# Mutating a nanobody against an antibiotic biosynthesis monooxygenase family protein

The target was an antibiotic biosynthesis monooxygenase family protein from Gammaproteobacteria, possibly a single domain of it.

Target sequence: MCILEMVTFTVKMGVTEEHLQALSQDFEKALKREVPGFIRRSLVKSIANNLWIELIWWDSMKSASLALEVVTKTREFDMYCSALLDGGGNDISYFQAISTV

The site combined a helical surface, running from target M61 to C81, with strand residues I92 and Y94 and a glycine-rich loop from G87 to D91. The binder was a nanobody, which approached this site mainly through its three variable loops, CDR1, CDR2 and CDR3.

Starting nanobody sequence: QVQLQESGGGLVQPGGSLRLSCSASGSIFIINEAGWYRQALGKQRELVANIISPRNIKYIDSVKGRFTISRDNAKNMVYLQMNSLKPEDTAVYFCNAKIVEDDDDDELHDYWGQGTQVTVSS

This is the structural model for those sequences.
Amino acid sequence: MCILEMVTFTVKMGVTEEHLQALSQDFEKALKREVPGFIRRSLVKSIANNLWIELIWWDSMKSASLALEVVTKTREFDMYCSALLDGGGNDISYFQAISTV
Amino acid sequence: QVQLQESGGGLVQPGGSLRLSCSASGSIFIINEAGWYRQALGKQRELVANIISPRNIKYIDSVKGRFTISRDNAKNMVYLQMNSLKPEDTAVYFCNAKIVEDDDDDELHDYWGQGTQVTVSS
Repeated sequence: MCILEMVTFTVKMGVTEEHLQALSQDFEKALKREVPGFIRRSLVKSIANNLWIELIWWDSMKSASLALEVVTKTREFDMYCSALLDGGGNDISYFQAISTV
Repeated sequence: QVQLQESGGGLVQPGGSLRLSCSASGSIFIINEAGWYRQALGKQRELVANIISPRNIKYIDSVKGRFTISRDNAKNMVYLQMNSLKPEDTAVYFCNAKIVEDDDDDELHDYWGQGTQVTVSS
């Protein structure tokens, strides 16, 4: 079963899209290194406002839950969150993939 | 199977502080998300605070700045530090956790504690 994690956030003033992309790519390296159940990730930006979304696919809810324990202790995660408004105080939602392309 | 047990409730004067603890025990499990709810006499249970990670914490407006939720994953503990307590905070406080168990790794199961009474009166 494939689980989608959706994390919404805004970024601090002065953080460029290029810088955020670099932080997000480093974060992906940490996901691949630390969590065996990581499948893939996308970073998207709202067309309408200053909202950003990390979309992370996991092989199970167990893997997504383990990521909270291990990934949040990494330097890559700390650096990413330091660029986010409110330190990444954001909504996390989980979805079961019913149909995928 | 997981059990949640609250502790730390009691009687306190207005302006006082209490620290609630919630211990999760059982077979192999992972806490994905945890929270504290409260139910005052004659009212519906309401969310007080919720934590997924140190960087994803939510509070209802009436407790912001006074209450702090935290968790210790190594000890499977969830805490609620309650400062500047008011009579309106009087309620039974319940620990809630959404948990993945080792034998069902695609479902989050809700577990609830029995509740601990907090009474704020002079």

Residues are numbered sequentially along each chain, not by an antibody scheme. All structures and effects on binding described here were inferred by computation, not observed in experiments. Each variant was built on the best design so far, the incumbent, and compared with it.

## N32F

Binder N32, in CDR1, hydrogen-bonded to target S65 and Y94 and lay against both. With phenylalanine in its place, the variant ranked far worse and was dropped.

No reliable bound arrangement emerged. Phenylalanine is larger than asparagine and cannot make its side-chain hydrogen bonds, so the likely cause was a bulky ring at a spot suited to a small polar group.

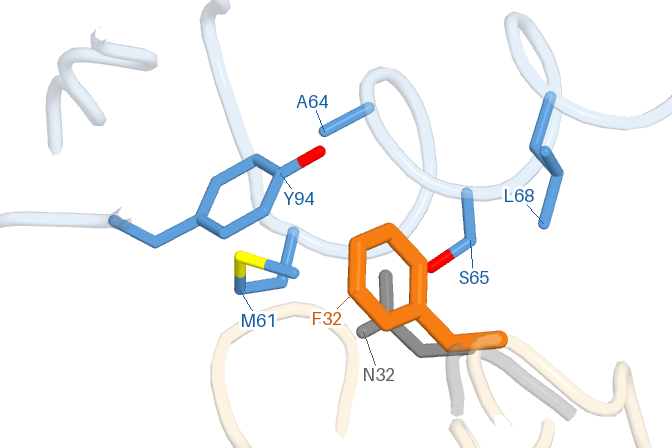
N32F near target M61, S65, L68 and Y94, with the old side chain in gray, the new one in orange and target residues in blue. Dashes in these pictures mark polar contacts in a single prediction; the discussion ignores those that don't recur across predictions.

## R55Q/V100D

In CDR2, binder R55 rested on target F77 and C81 and hydrogen-bonded to the backbone at G87 and G89. V100, in CDR3, leaned on target K62. The pair of mutations ranked far worse, leaving the starting design in place.

The complex could not be modelled with confidence. Glutamine lacks arginine's reach and charge, while aspartate removes a nonpolar surface and is costly to bury. Either could have been responsible.

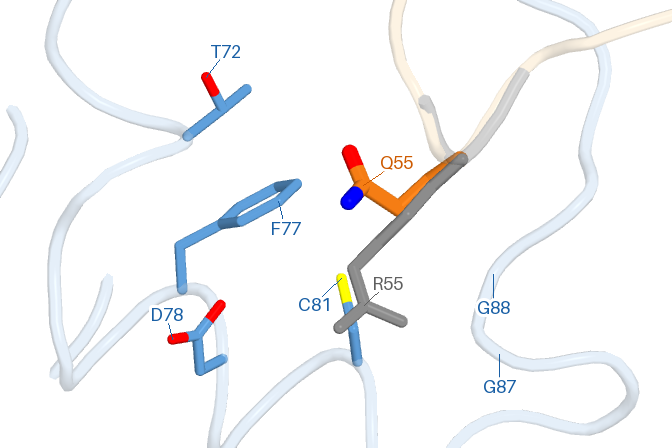
R55Q, with the variant laid onto the earlier design's pose, near target F77, D78, C81 and G87.

## S53L/D106N

Binder S53, in CDR2, had no consistent contact with the target, and D106, in CDR3, lay against target M1. The modelled interaction got stronger, and this variant became the incumbent.

L53 now met target L68, while N106 touched M1 and S60 and hydrogen-bonded to the M61 backbone. Elsewhere, binder F29 settled against target K62, D102 traded its salt bridge with K62 for a backbone hydrogen bond, K58 replaced N56 in bonding to the N90 backbone, and R55 left F77. Pairing two leucines and removing a charge from a very acidic loop were both plausible benefits, but their shares could not be separated.

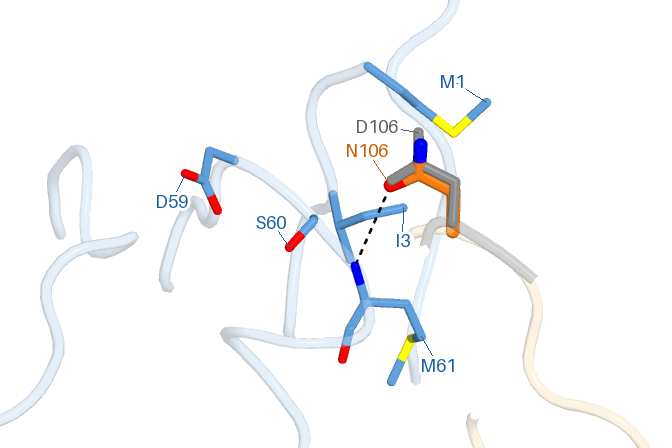
D106N beside target M1, I3, D59, S60 and M61.

## F29Y/L108N

Binder F29, in CDR1, lay along target K62, and L108, in CDR3, sat against target M61. Making both more polar gave a variant that ranked far worse and was set aside.

It had no dependable pose. Asparagine is a poor substitute for leucine beside a methionine, which suggests lost hydrophobic contact, although the added hydroxyl at position 29 may also have interfered.

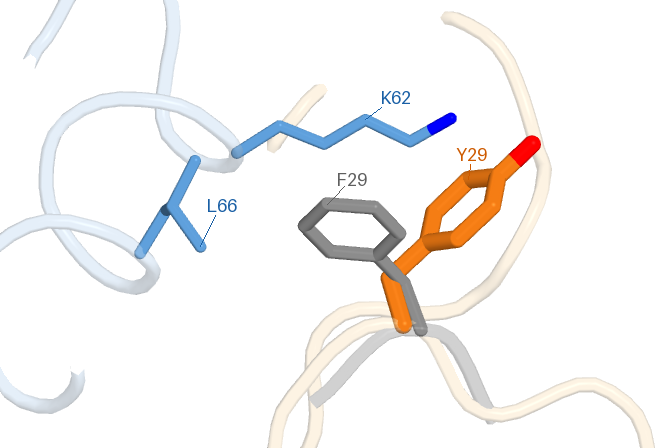
F29Y, with the variant laid onto the earlier design's pose, near target K62 and L66.

## E107P

Binder E107, in CDR3, only grazed target M61. With proline there, the modelled interaction got weaker, so the incumbent stayed.

P107 made no lasting contact. Over in CDR2, N56 came to rest on target N90 and K58 lost its hydrogen bond to that residue's backbone. The local contacts explained little. Proline may have restricted the shape of CDR3, or the glutamate's charge may have been useful.

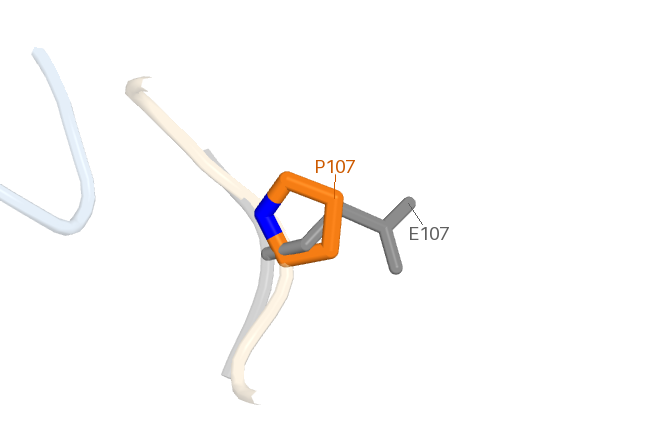
E107P, with no target residue close enough to be drawn.

## K58Y/E107V

Binder K58, in CDR2, lay against target N90 and hydrogen-bonded to its backbone, while E107 was at the fringe of M61. This combination ranked worse and was not kept.

Y58 lost steady contact with the target, and V107 remained as peripheral as the glutamate. A flexible, positive lysine probably suited a loop bearing carbonyls and the acidic D91 better than a rigid ring did, though a cost from E107V could not be excluded.

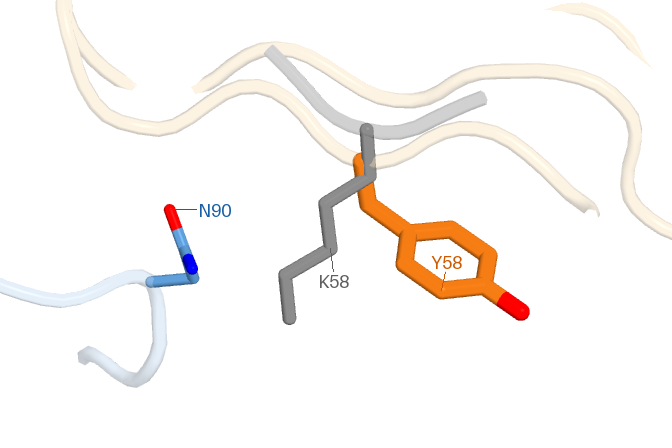
K58Y beside target N90.

## D104Q/D105Y

In CDR3, binder D104 brushed target K62. D105 did much more, forming backbone-to-backbone hydrogen bonds with M61 and K62, resting on K62 and making a salt bridge with it. Replacing both aspartates weakened the modelled interaction, and the incumbent was retained.

Y105 kept the backbone bonds and the packing but not the salt bridge, and Q104 had no steady partner. Binder D102 also lost its hydrogen bond to K62, while N56 gained contact with N90. Removing negative charge around the target's lysine was the likeliest cause.

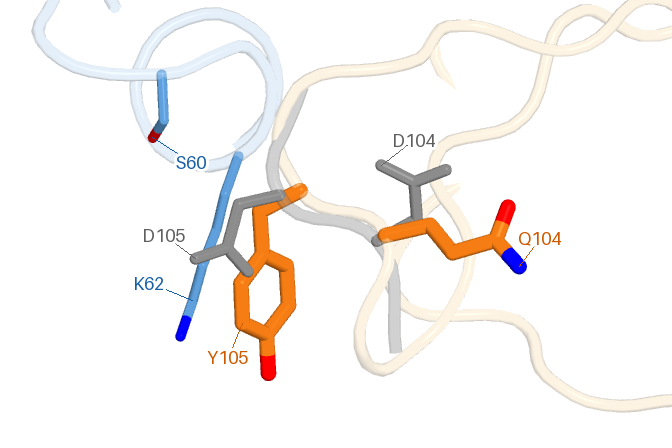
D104Q/D105Y near target S60 and K62.

## L53Y

Binder L53, in CDR2, touched only target L68. With tyrosine there, the modelled interaction got far stronger, and the variant took over as incumbent.

Y53 spanned target L68, T72 and F77 and hydrogen-bonded to the backbone of G88. Binder R55 and N56 bonded to the backbone at G87 and N90 respectively, while K58 gave up its bond to N90. As the only mutation, L53Y earned the credit. Its ring probably covered a largely nonpolar patch that serine and leucine were too small to fill, with the hydroxyl well suited to the exposed backbone beyond.

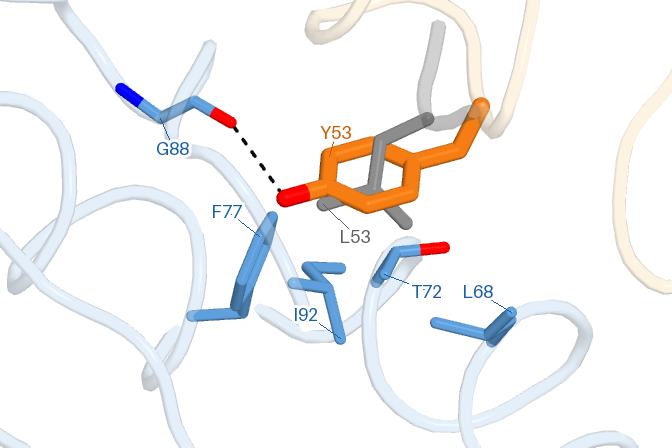
L53Y among target L68, T72, F77, G88 and I92.

## F29H/N56S

Binder F29 rested on target K62, while N56, in CDR2, lay against G89 and hydrogen-bonded to the N90 backbone. The variant ranked far worse and was discarded.

H29 still touched K62, and S56 bonded to the G89 backbone instead. Binder K58 picked up N90 and N106 met S60, but the hydrogen bonds from Y53 to G88, R55 to G87 and framework N73 to E69 all disappeared. The shorter serine may have shifted CDR2 along the target loop, although histidine's contribution was not isolated.

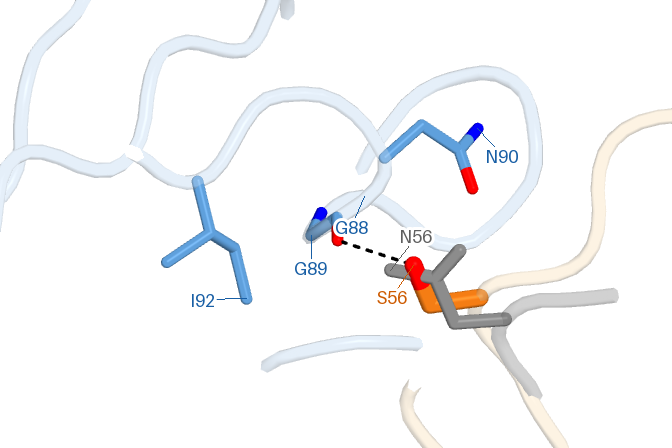
N56S beside target G88, G89, N90 and I92.

## D105H/N106M

Binder D105 held its backbone bonds to target M61 and K62 and its salt bridge to K62. In this incumbent, N106 only skimmed M1, I3 and D59 to M61. Mutating both produced a far worse ranking, and neither change was carried forward.

No convincing complex was obtained. Histidine could not supply a negative partner for K62, and the longer methionine may have further disturbed this stretch of CDR3.

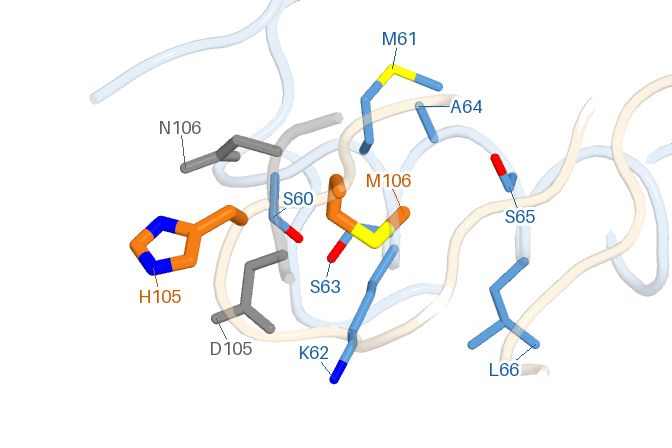
D105H/N106M, with the variant laid onto the earlier design's pose, near target S60 to L66.

## D104S

Binder D104 made only glancing contact with target K62. Serine left the ranking essentially unchanged, and the incumbent kept its place.

S104 was just as marginal. The charge at position 104 therefore seemed dispensable, which pointed toward position 105 as the source of the earlier D104Q/D105Y loss.

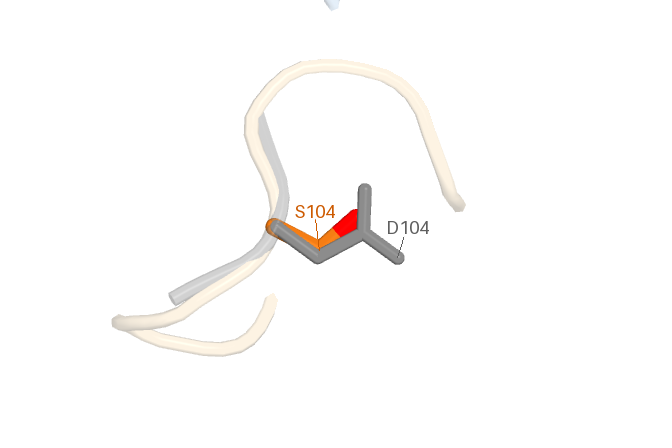
D104S, with no target residue near enough to be shown.

## N32F/E107L

Binder N32 hydrogen-bonded to target S65 and Y94, and E107 lightly touched M61. The modelled interaction became far weaker, so the variant was rejected.

This time F32 could be placed, against M61 and Y94, but without asparagine's hydrogen bonds. L107 had no stable contact. Although binder N106 gained S60, I52 came away from L68 and I92, and Y53 lost its bond to G88. The ring may have pushed CDR2 out of position, consistent with the poor result for N32F alone.

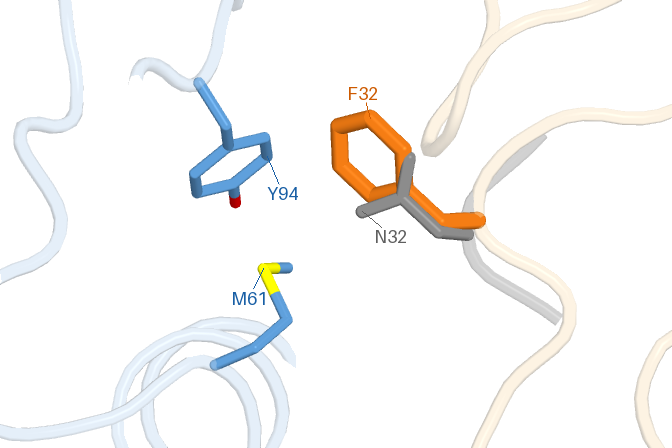
N32F, with the old binder laid onto the new pose, beside target M61 and Y94.

## E107V/L108W

Binder L108 nestled against target M61 and Y94, next to the lightly engaged E107. This variant ranked far worse than the incumbent and went no further.

V107 stayed marginal, and W108 reached M61 but not Y94. The binder also lost the N32 bond to Y94, the R55 bond to G87 and the V100 contact with M61. Tryptophan was probably too large for this space, though E107V, present in an earlier losing variant, may have contributed.

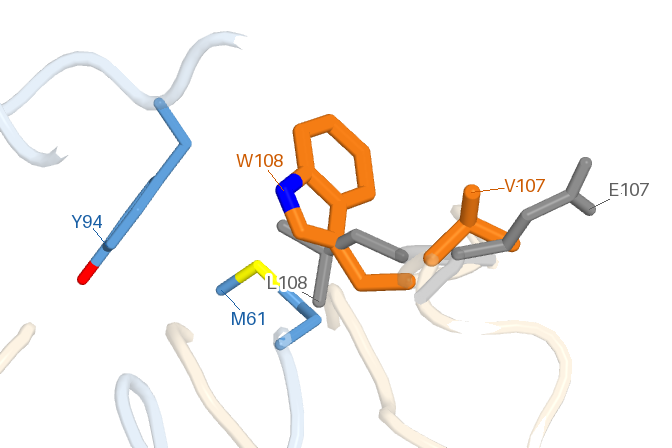
E107V/L108W near target M61 and Y94.

## D105L

Binder D105 engaged target M61 and K62 through its backbone and K62 through its charge. Leucine alone made the modelled interaction far weaker, and the aspartate was kept.

L105 preserved the backbone bonds and the packing on K62, but the salt bridge vanished, as did binder D102's bond to K62. Leucine is close to aspartate in size, so the missing charge was the likely cause. The contacts did not explain why the variant carrying tyrosine here had suffered less.

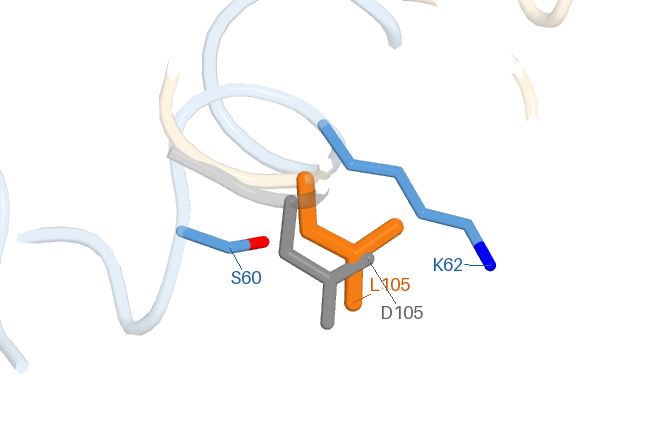
D105L beside target S60 and K62.

## I52L

Binder I52, in CDR2, sat against target L68 and I92. Its isomer leucine ranked about the same and did not displace the incumbent.

L52 kept I92 but no longer met L68. The position apparently tolerated a change of branching, perhaps because Y53 still covered L68.

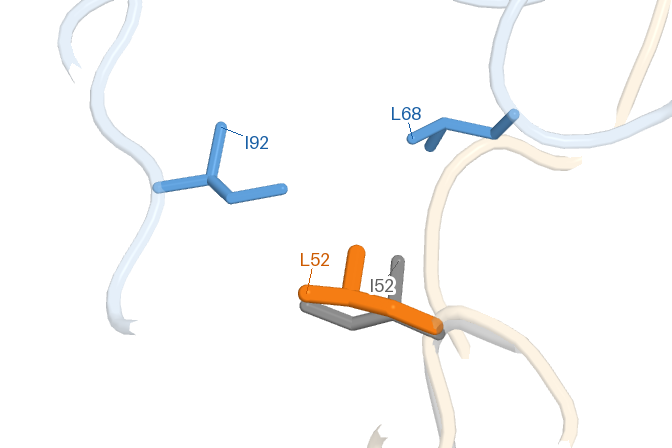
I52L near target L68 and I92.

## R55Q/E101W

Binder R55 formed a salt bridge with target D78, lay on C81 and hydrogen-bonded to the G87 backbone. E101, in CDR3, scarcely reached K62. The ranking fell far below the incumbent's, and the variant was dropped.

Q55 merely brushed D86 and G87, and W101 remained at the edge of K62. Binder Y53 gained contact with I92, but D105 lost its backbone bonds and packing at M61 and K62. Both variants containing R55Q had fared badly, suggesting that arginine's length and charge mattered, though neither tested it alone.

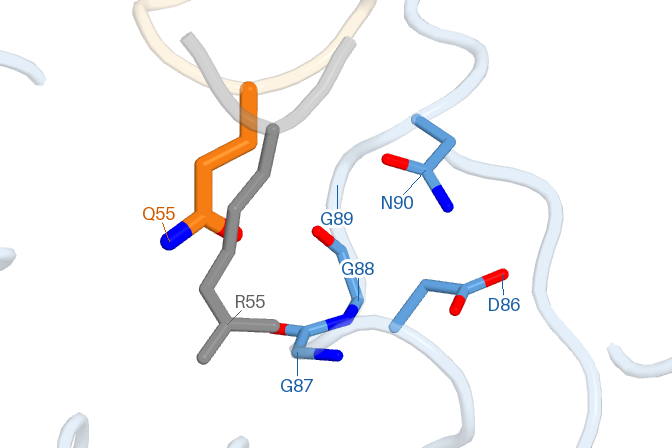
R55Q, with the old binder laid onto the new pose, near target D86 to N90.

## The final design

The best design overall was the L53Y variant, which differed from the start by S53Y/D106N. It ranked far better than the starting nanobody, and its predicted interface was confident.

Final nanobody sequence: QVQLQESGGGLVQPGGSLRLSCSASGSIFIINEAGWYRQALGKQRELVANIIYPRNIKYIDSVKGRFTISRDNAKNMVYLQMNSLKPEDTAVYFCNAKIVEDDDDNELHDYWGQGTQVTVSS

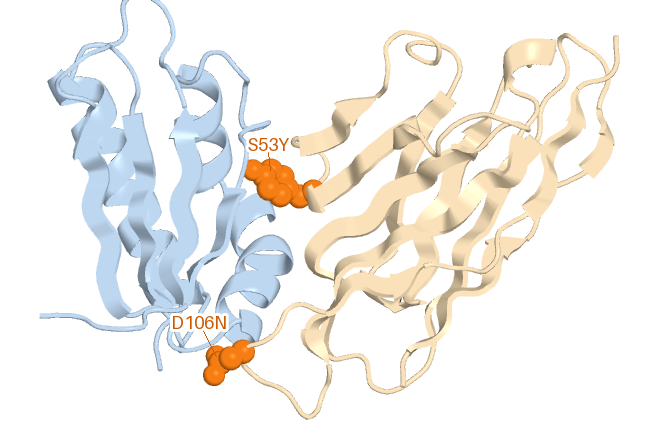
The whole final complex, with the target in pale blue, the binder in pale orange and the side chains that differ from the start as orange spheres.

## What this target wants from a binder

The predictions favored tyrosine at binder position 53, covering target L68, T72 and F77 and bonding to the G88 backbone. They also favored a small polar asparagine at 32 for S65 and Y94, and a negative aspartate at 105 for K62. These preferences had the firmest support, since each was tested by a single mutation.

Combined mutations suggested keeping R55 for target D78 and G87, N56 for the N90 backbone and K58 for a salt bridge with D91. They likewise supported nonpolar side chains of moderate size at 100 and 108 around M61, and phenylalanine at 29 against K62. Position 52 accepted either isoleucine or leucine, position 104 accepted serine, and the separate value of N106 remained uncertain.

The predictions argued against bulky rings at 32 and 108, removing the charge at 55 or 105, and proline at 107, where no variant lacking the glutamate improved. Added bulk was clearly favored only at 53, where there was a nonpolar surface to cover and a hydrogen-bond partner within reach.